Designing an antibody Fv against a Spirochaetales LIM zinc-binding domain-containing protein

The chemical problem at this site is that nonpolar side chains sit right beside charged ones, on helices and a connecting loop. A binder has to cover the former without stripping water from the latter and leaving them unpartnered. The target is a LIM zinc-binding domain-containing protein from Spirochaetales, possibly just one domain of it.

Target sequence: MKTLVCDVCKRPIQSPLKDRNYFHIEHRDLCEPCKDQLDMSLKPVMRAKHPFNYEWYQRLVMDSIEKAVSKGRF

Starting design: VH: EVQLVQSGAEVKKPGSSVKVSCKASGGSFNVYAISWVRQAPGQGLEWMGAILLSLDLANYAQKFQGRVTITADESTSTAYMELSSLRSEDTAVYYCARGLPDGDVLEYWGQGTLVTVSS VL: NFMLTQPHSVSESPGKTVTISCTRSSGKIDGKRLQWYQQRPGSAPTTVIYEDSKRPSGVPDRFSGSIDSSSNSASLTISGLKTEDEADYYCQSTDSITDRVIFGGGTKLTVL

This is the structural model for those sequences.
Amino acid sequence: MKTLVCDVCKRPIQSPLKDRNYFHIEHRDLCEPCKDQLDMSLKPVMRAKHPFNYEWYQRLVMDSIEKAVSKGRF
Amino acid sequence: EVQLVQSGAEVKKPGSSVKVSCKASGGSFNVYAISWVRQAPGQGLEWMGAILLSLDLANYAQKFQGRVTITADESTSTAYMELSSLRSEDTAVYYCARGLPDGDVLEYWGQGTLVTVSS
Amino acid sequence: NFMLTQPHSVSESPGKTVTISCTRSSGKIDGKRLQWYQQRPGSAPTTVIYEDSKRPSGVPDRFSGSIDSSSNSASLTISGLKTEDEADYYCQSTDSITDRVIFGGGTKLTVL
């Protein structure tokens, strides 16, 4: 049986359902708990940004994910 | 009331490193950004970088990329700036400043930390 | 990144009006992302204008900020000059993609 693994916490994702219990973002797979932590961490930054710019958003999200991958947590 | 209190003055030799602390009180630590700005004697303000506290993600001025490391410790509400490979031209007052995560306004400033680099 | 250019110094008599300019080298200066800071000797900077033209609480209304889009510049105007206004003044903005903060070179205001 093939096991999908969260790129951040390294835990296996049981019964994977895309966009329900794991999320594919660029080249990374995040379990739901790690995705929730990313979203919570982004909230203050997103509330402060004026005006919105998608290139800025992508850079911010991916920089945060890659840091979390190297640390094993958000 | 928000206060930013920095560590005390330091005298360093060329080639060494310095780590300056900035302790924040008042308000939620994680909803803001902490910038580091230095000012050499008789010179202007120079932004070194900032940390987005909710993301624990640092952003550096190009000039300092590779020499500066900005970190934070949520449990102590303290941000740190470490500058390595010190040279005499790094002699300056180093300020921390707090703003919203987009970095537009630096609303609260620490008292400054004088770092002197001499042989 | 862009640069913000200010005159090195300006001077004016008490009671008069002075204007300090801040010119952005590339990209548009309009967008409500331009700040002005006052720094007295031996002290940390304090905000006198934010978002191009807004004053923080406690800053007198004789301080005003404006943008000239045609010259891609900002201006800090101080009317009714007082000796206590003698300070260094910095403009500041932020790169909208990278979030890097840029300061102008600073302007020394002398009140004679």
């Amino acid at each position: 049986m093939k096991t999908l693994v969260c790129d951040v916490c390294k835990r296996p994702i049981q019964s994977p359902l895309k966009d329900r219990n794991y999320f594919h973002i660029e080249h990374r797979d995040l379990c739901e708990p790690c995705k929730d932590q990313l979203d919570m961490s982004l909230k203050p930054v997103m509330r402060a940004k004026h005006p919105f710019n998608y290139e800025w958003y992508q850079r911010l999200v991916m920089d945060s994910i890659e840091k979390a991958v190297s640390k094993g947590r958000f | 009331e928000v206060q930013l209190v920095q560590s005390g003055a330091e005298v360093k030799k060329p080639g060494s490193s310095v780590k300056v602390s900035c302790k924040a009180s008042g308000g939620s630590f994680n909803v803001y950004a902490i910038s580091w700005v230095r000012q050499a004697p008789g010179q202007g303000l120079e932004w070194m970088g900032a940390i987005l506290l909710s993301l624990d993600l640092a952003n550096y001025a190009q000039k300092f990329q590779g020499r500066v490391t900005i970190t934070a410790d949520e449990s102590t509400s303290t941000a740190y700036m470490e500058l390595s490979s010190l040279r005499s031209e790094d002699t300056a007052v180093y300020y921390c400043a707090r703003g919203l995560p987009d970095g537009d306004v630096l609303e609260y400033w620490g008292q400054g930390t004088l770092v002197t680099v001499s042989s | 990144n862009f640069m913000l250019t200010q005159p090195h110094s300006v001077s004016e008599s008490p009671g008069k009006t002075v204007t300090i300019s801040c010119t952005r080298s590339s990209g548009k200066i309009d967008g409500k992302r331009l700040q002005w800071y006052q720094q007295r000797p031996g002290s940390a900077p304090t905000t006198v204008i934010y978002e191009d033209s807004k004053r923080p609480s406690g800053v007198p209304d004789r301080f005003s900020g404006s943008i000239d889009s045609s010259s891609n510049s900002a201006s800090l105007t101080i009317s009714g000059l007082k000796t206590e206004d003698e300070a260094d003044y910095y403009c500041q903005s932020t790169d909208s993609i990278t979030d890097r903060v840029i300061f102008g070179g600073g302007t020394k205001l002398t009140v004679l």

HC and LC mark the binder's heavy and light chains, each numbered sequentially as shown. All structures and binding effects here are computed predictions, and none is measured.

At the start, CDR-H2 lies against the target helices, CDR-H3 covers target V45, A48 and K49, and CDR-L3 reaches target K49, E55, W56 and R59. Each step is made from, and compared with, the best design so far.

1. HC D56→R / LC I97→V makes the modelled interaction much weaker. HC D56 forms salt bridges with target K67 and K71, so arginine probably turns attraction into repulsion. LC I97 rests against target E55, and valine offers less surface there. The variant has no reliable pose, and the effects of the two edits cannot be separated.

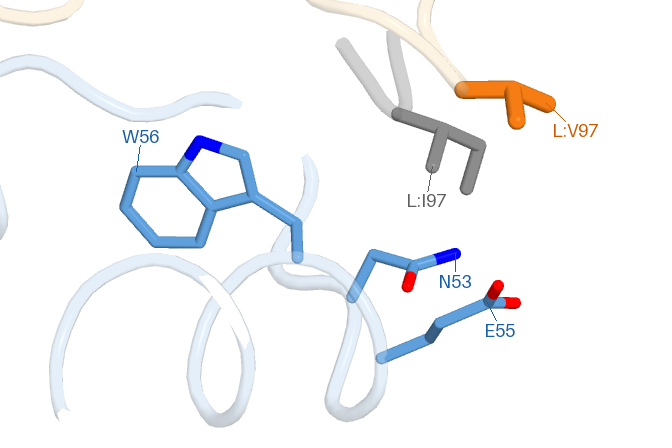
LC I97→V near target N53, E55 and W56, with the old side chain in gray, the new one in orange and target residues in blue. Dashes in these pictures mark polar contacts in a single prediction; only those that persist from model to model count as bonds in the text.

2. HC D56→Y / LC S96→I underperforms in silico by a wide margin. Tyrosine removes the charge that pairs with target K67 and K71. LC S96 hydrogen-bonds to target K49 through its backbone, which isoleucine could do in principle, although a branched side chain may shift the loop. With the binding mode uncertain, these remain inferences from the old contacts.

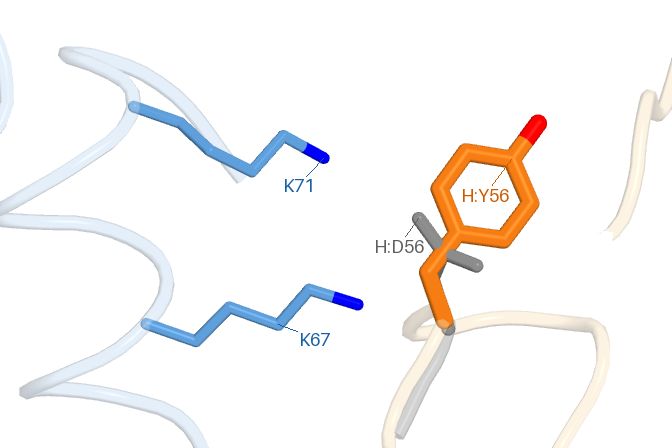
HC D56→Y beside target K67 and K71.

3. HC L55→N / LC I97→Y is predicted to destabilize the complex severely. HC L55 sits among target S41, L42, V45 and L60, a mostly nonpolar patch that would offer an amide little in return for shedding water. Tyrosine also brings a large ring to where LC I97 meets target E55. No dependable placement emerges to show the new contacts.

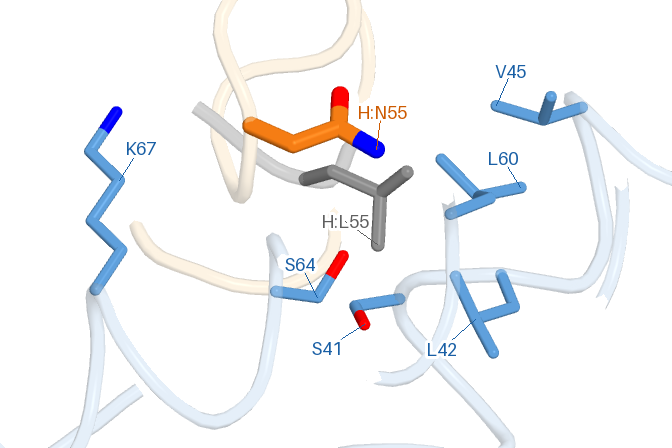
HC L55→N among target S41, L42, V45, L60, S64 and K67.

4. With HC L55→I / LC I97→Y, the modelled interaction gets far weaker. Isoleucine keeps the nonpolar character facing target L42 and V45, yet the variant cannot be placed with confidence. Its different shape may fit poorly, or the tyrosine shared with step 3 may be the trouble. Neither edit is tested alone.

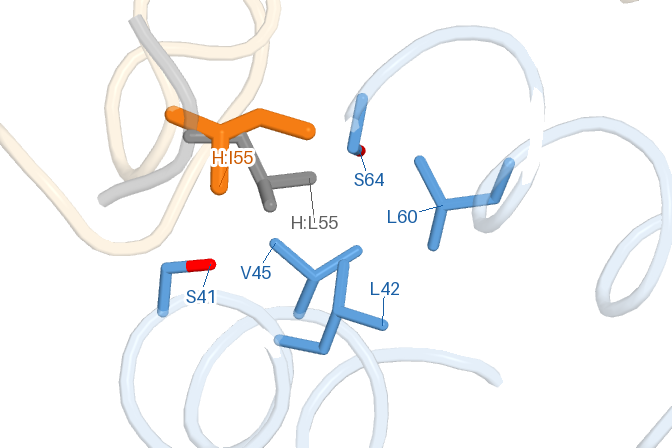
HC L55→I with target S41, L42, V45, L60 and S64.

5. HC L55→Q / LC R33→K underperforms in silico. Glutamine puts a polar group where leucine covers target L42, V45 and L60, plausibly at a cost in hydrophobic packing. LC R33 lies near the like charge of target K49, and lysine keeps that positive charge. The new pose is too uncertain to interpret.

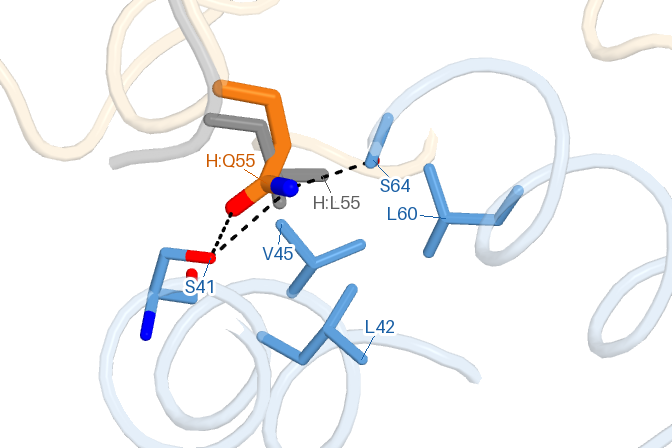
HC L55→Q facing target S41, L42, V45, L60 and S64.

6. A large predicted destabilization follows HC L57→F / LC S96→H. HC L57 lies against target D63, while the LC S96 backbone bonds to target K49. Both edits put rigid rings at positions already touching the target, so crowding is a reasonable guess, though there is no trustworthy pose to check it against. The starting design remains the best design so far.

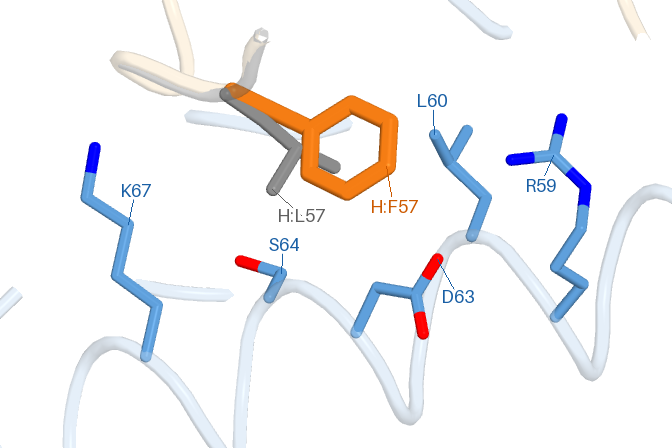
HC L57→F alongside target R59, L60, D63, S64 and K67.

7. HC L55→V / LC T94→S makes the modelled interaction stronger, and both edits are carried forward. Valine keeps the contacts with target S41, L42 and V45 but no longer reaches target L60. Nearby, HC L57 gains packing against target S64 and K67, while LC D99 loses its salt bridge to target R59. The shorter side chain may let CDR-H2 settle closer. LC position 94 has no persistent target contact before or after, but an indirect contribution is possible.

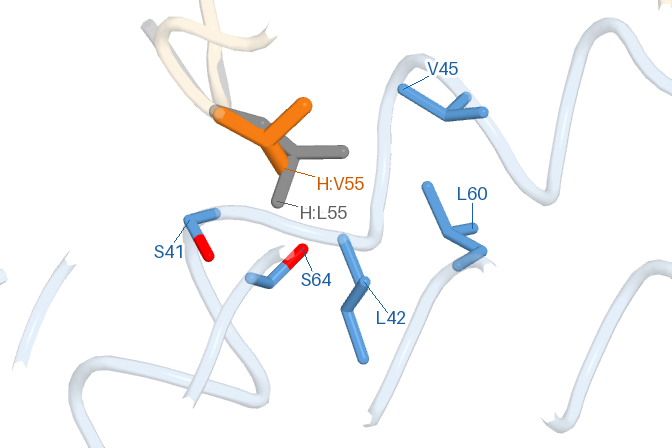
HC L55→V among target S41, L42, V45, L60 and S64.

8. LC R33→H / LC R100→I outperforms the step 7 design in silico, so both edits stay. In that design LC R33 hydrogen-bonds to the backbone of target H50. Histidine only grazes that residue, and HC D102 gains a bond to its backbone instead. Neither arginine nor isoleucine at LC position 100 makes lasting contact with the target. Shedding positive charge may help against a lysine-rich site, but the contacts alone do not explain the gain.

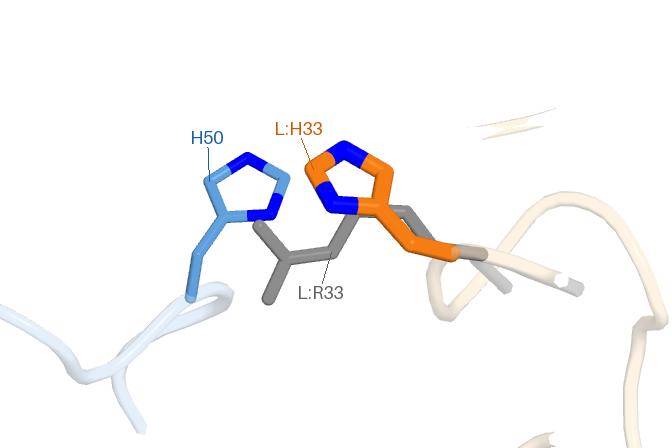
LC R33→H next to target H50.

9. HC P101→L / LC I97→S is predicted to destabilize the complex greatly. HC P101 packs against target V45 and A48, and its ring restrains the CDR-H3 backbone in a way leucine cannot. LC I97 lightly brushes target K49, N53, E55, W56 and R59, and serine would cover less of that surface. Either loss could matter, as the prediction settles on no clear arrangement.

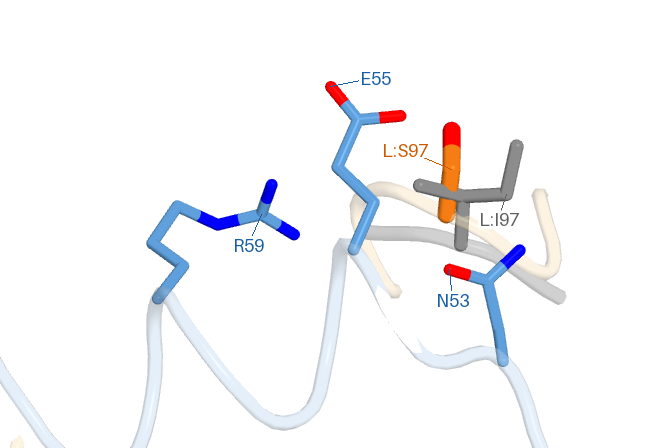
LC I97→S near target N53, E55 and R59.

10. HC S54→I / HC V55→L leaves the modelled interaction much weaker. Isoleucine still touches target P44 but loses serine's hydrogen bond to the backbone of target S41. Leucine reaches target L60 again, LC I97 regains target E55, and LC D99 recovers its salt bridge to target R59. Against that, HC D102 loses target A48 and H50, and LC K32 loses target P51. The missing hydroxyl and extra bulk may together shift the whole Fv, so a recovered contact is no guarantee of a better fit.

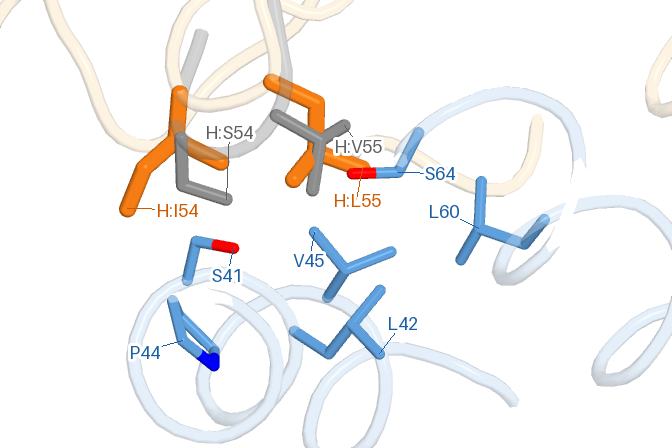
HC S54→I / HC V55→L with target S41, L42, P44, V45, L60 and S64.

11. In silico, HC S54→Q / LC K32→L underperforms heavily. Glutamine can hydrogen-bond, but is probably too long to reproduce serine's geometry between target S41 and P44. LC K32 bonds to the backbone of target H50 and lies against target H50 and P51, and leucine has no polar side-chain group to offer there. Where this variant would sit is unresolved.

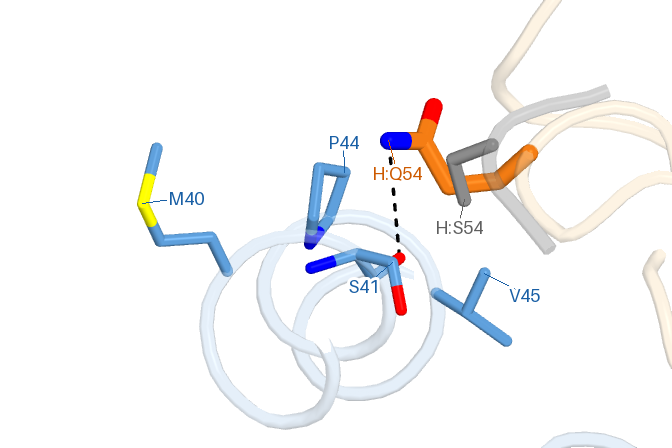
HC S54→Q beside target M40, S41, P44 and V45.

12. LC K32→Y / LC H33→R is predicted to stabilize the complex, and the variant replaces the step 8 design as the best design so far. Tyrosine gives up lysine's contacts with target H50 but stays against target P51, and aromatic rings generally pair well with proline. The restored arginine packs against target H50 and bonds to the backbone of target A48. HC P101 gains target P44, while HC D102 loses its bond to target H50. Since step 8 improves while removing this arginine, its value may depend on its neighbours.

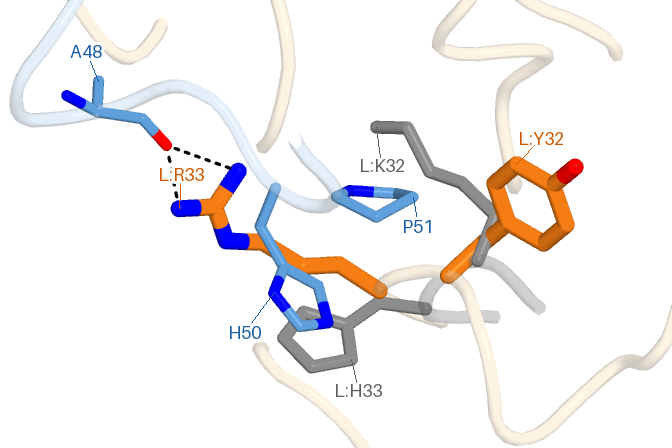
LC K32→Y / LC H33→R around target A48, H50 and P51.

13. After HC D102→W / LC S96→A, the modelled interaction is far weaker. HC D102 fits against target A48 and K49, whereas the much larger tryptophan only skims target A48 and H50, suggesting that the ring finds no room to settle. Alanine retains the backbone bond to target K49 but loses serine's contact with target P51. LC I97 picks up target E55, evidently without making up the difference.

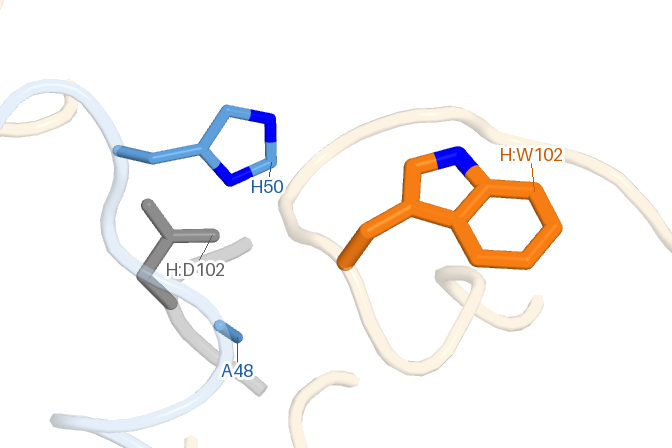
HC D102→W near target A48 and H50.

14. HC P101→I / LC G31→I underperforms sharply in silico. Isoleucine at HC 101 keeps target P44 and A48 and adds target V45. At LC 31, a glancing approach to target H50 and P51 becomes packing against the latter. These contacts do not explain the result. One possibility is that proline's rigidity or glycine's backbone freedom supports a loop shape that isoleucine disfavors.

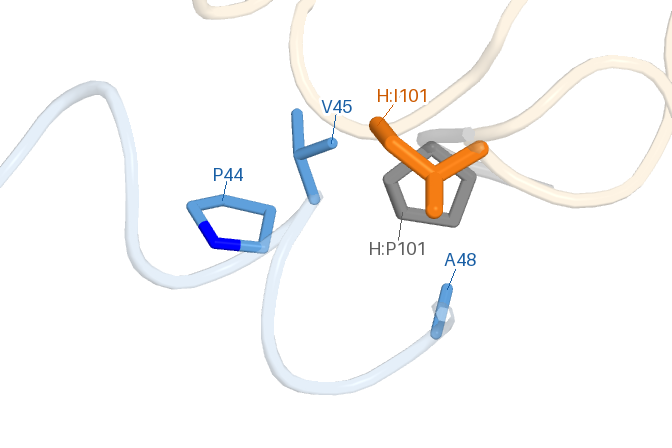
HC P101→I facing target P44, V45 and A48.

15. LC R33→T / LC D99→T is predicted to destabilize the complex markedly. LC D99 has a salt bridge to target K49 and both hydrogen-bonds to and packs against target W56; threonine keeps only a faint touch on that tryptophan. At LC 33, the bond to target A48 disappears and contact with target H50 fades. LC Y32 and LC S96 also lose target P51. HC D104 now pairs with target K49 and LC I97 meets target E55, but these apparently cannot replace the lost network.

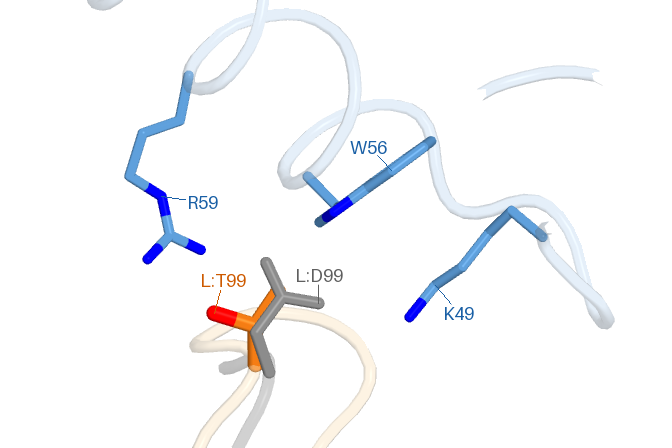
LC D99→T with target K49, W56 and R59.

The best design overall comes from step 12 and far outperforms the start in silico, with a confidently predicted interface. Its net edits are HC L55→V / LC K32→Y / LC T94→S / LC R100→I.

Final design: VH: EVQLVQSGAEVKKPGSSVKVSCKASGGSFNVYAISWVRQAPGQGLEWMGAILLSVDLANYAQKFQGRVTITADESTSTAYMELSSLRSEDTAVYYCARGLPDGDVLEYWGQGTLVTVSS VL: NFMLTQPHSVSESPGKTVTISCTRSSGKIDGYRLQWYQQRPGSAPTTVIYEDSKRPSGVPDRFSGSIDSSSNSASLTISGLKTEDEADYYCQSSDSITDIVIFGGGTKLTVL

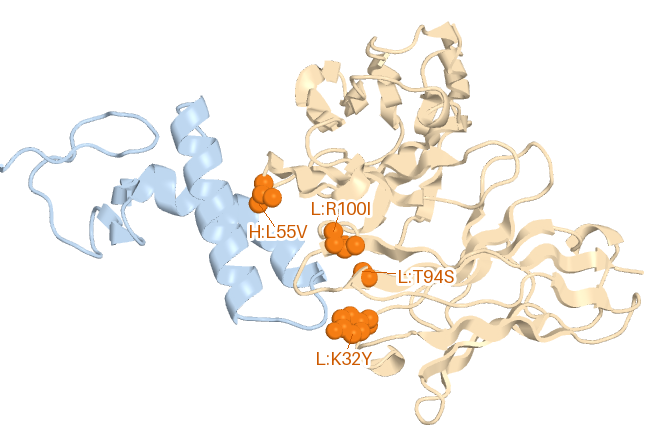
The whole final complex, with the target in pale blue, the binder in pale orange and side chains that differ from the start as orange spheres.

So what does this target want? In CDR-H2, the predictions favor a small hydrogen-bonding residue at HC 54 for the target S41 backbone, a compact valine at HC 55 for target L42 and V45, an acid at HC 56 for target K67 and K71, and leucine at HC 57 along target D63, S64 and K67. In CDR-H3, they favor HC P101 and HC D102 around target A48.

Around the target loop, they favor an aromatic LC Y32 on target P51 together with LC R33 reaching the target A48 backbone. They also favor keeping the small LC S96, the aliphatic LC I97 and the acidic LC D99, which engages target K49 and W56.

The variants they disfavor remove these acids, put amides at HC 55, enlarge HC 54, HC 57 or LC 96, or replace HC P101 or LC G31. Because every step pairs two edits, each single-position preference is an inference.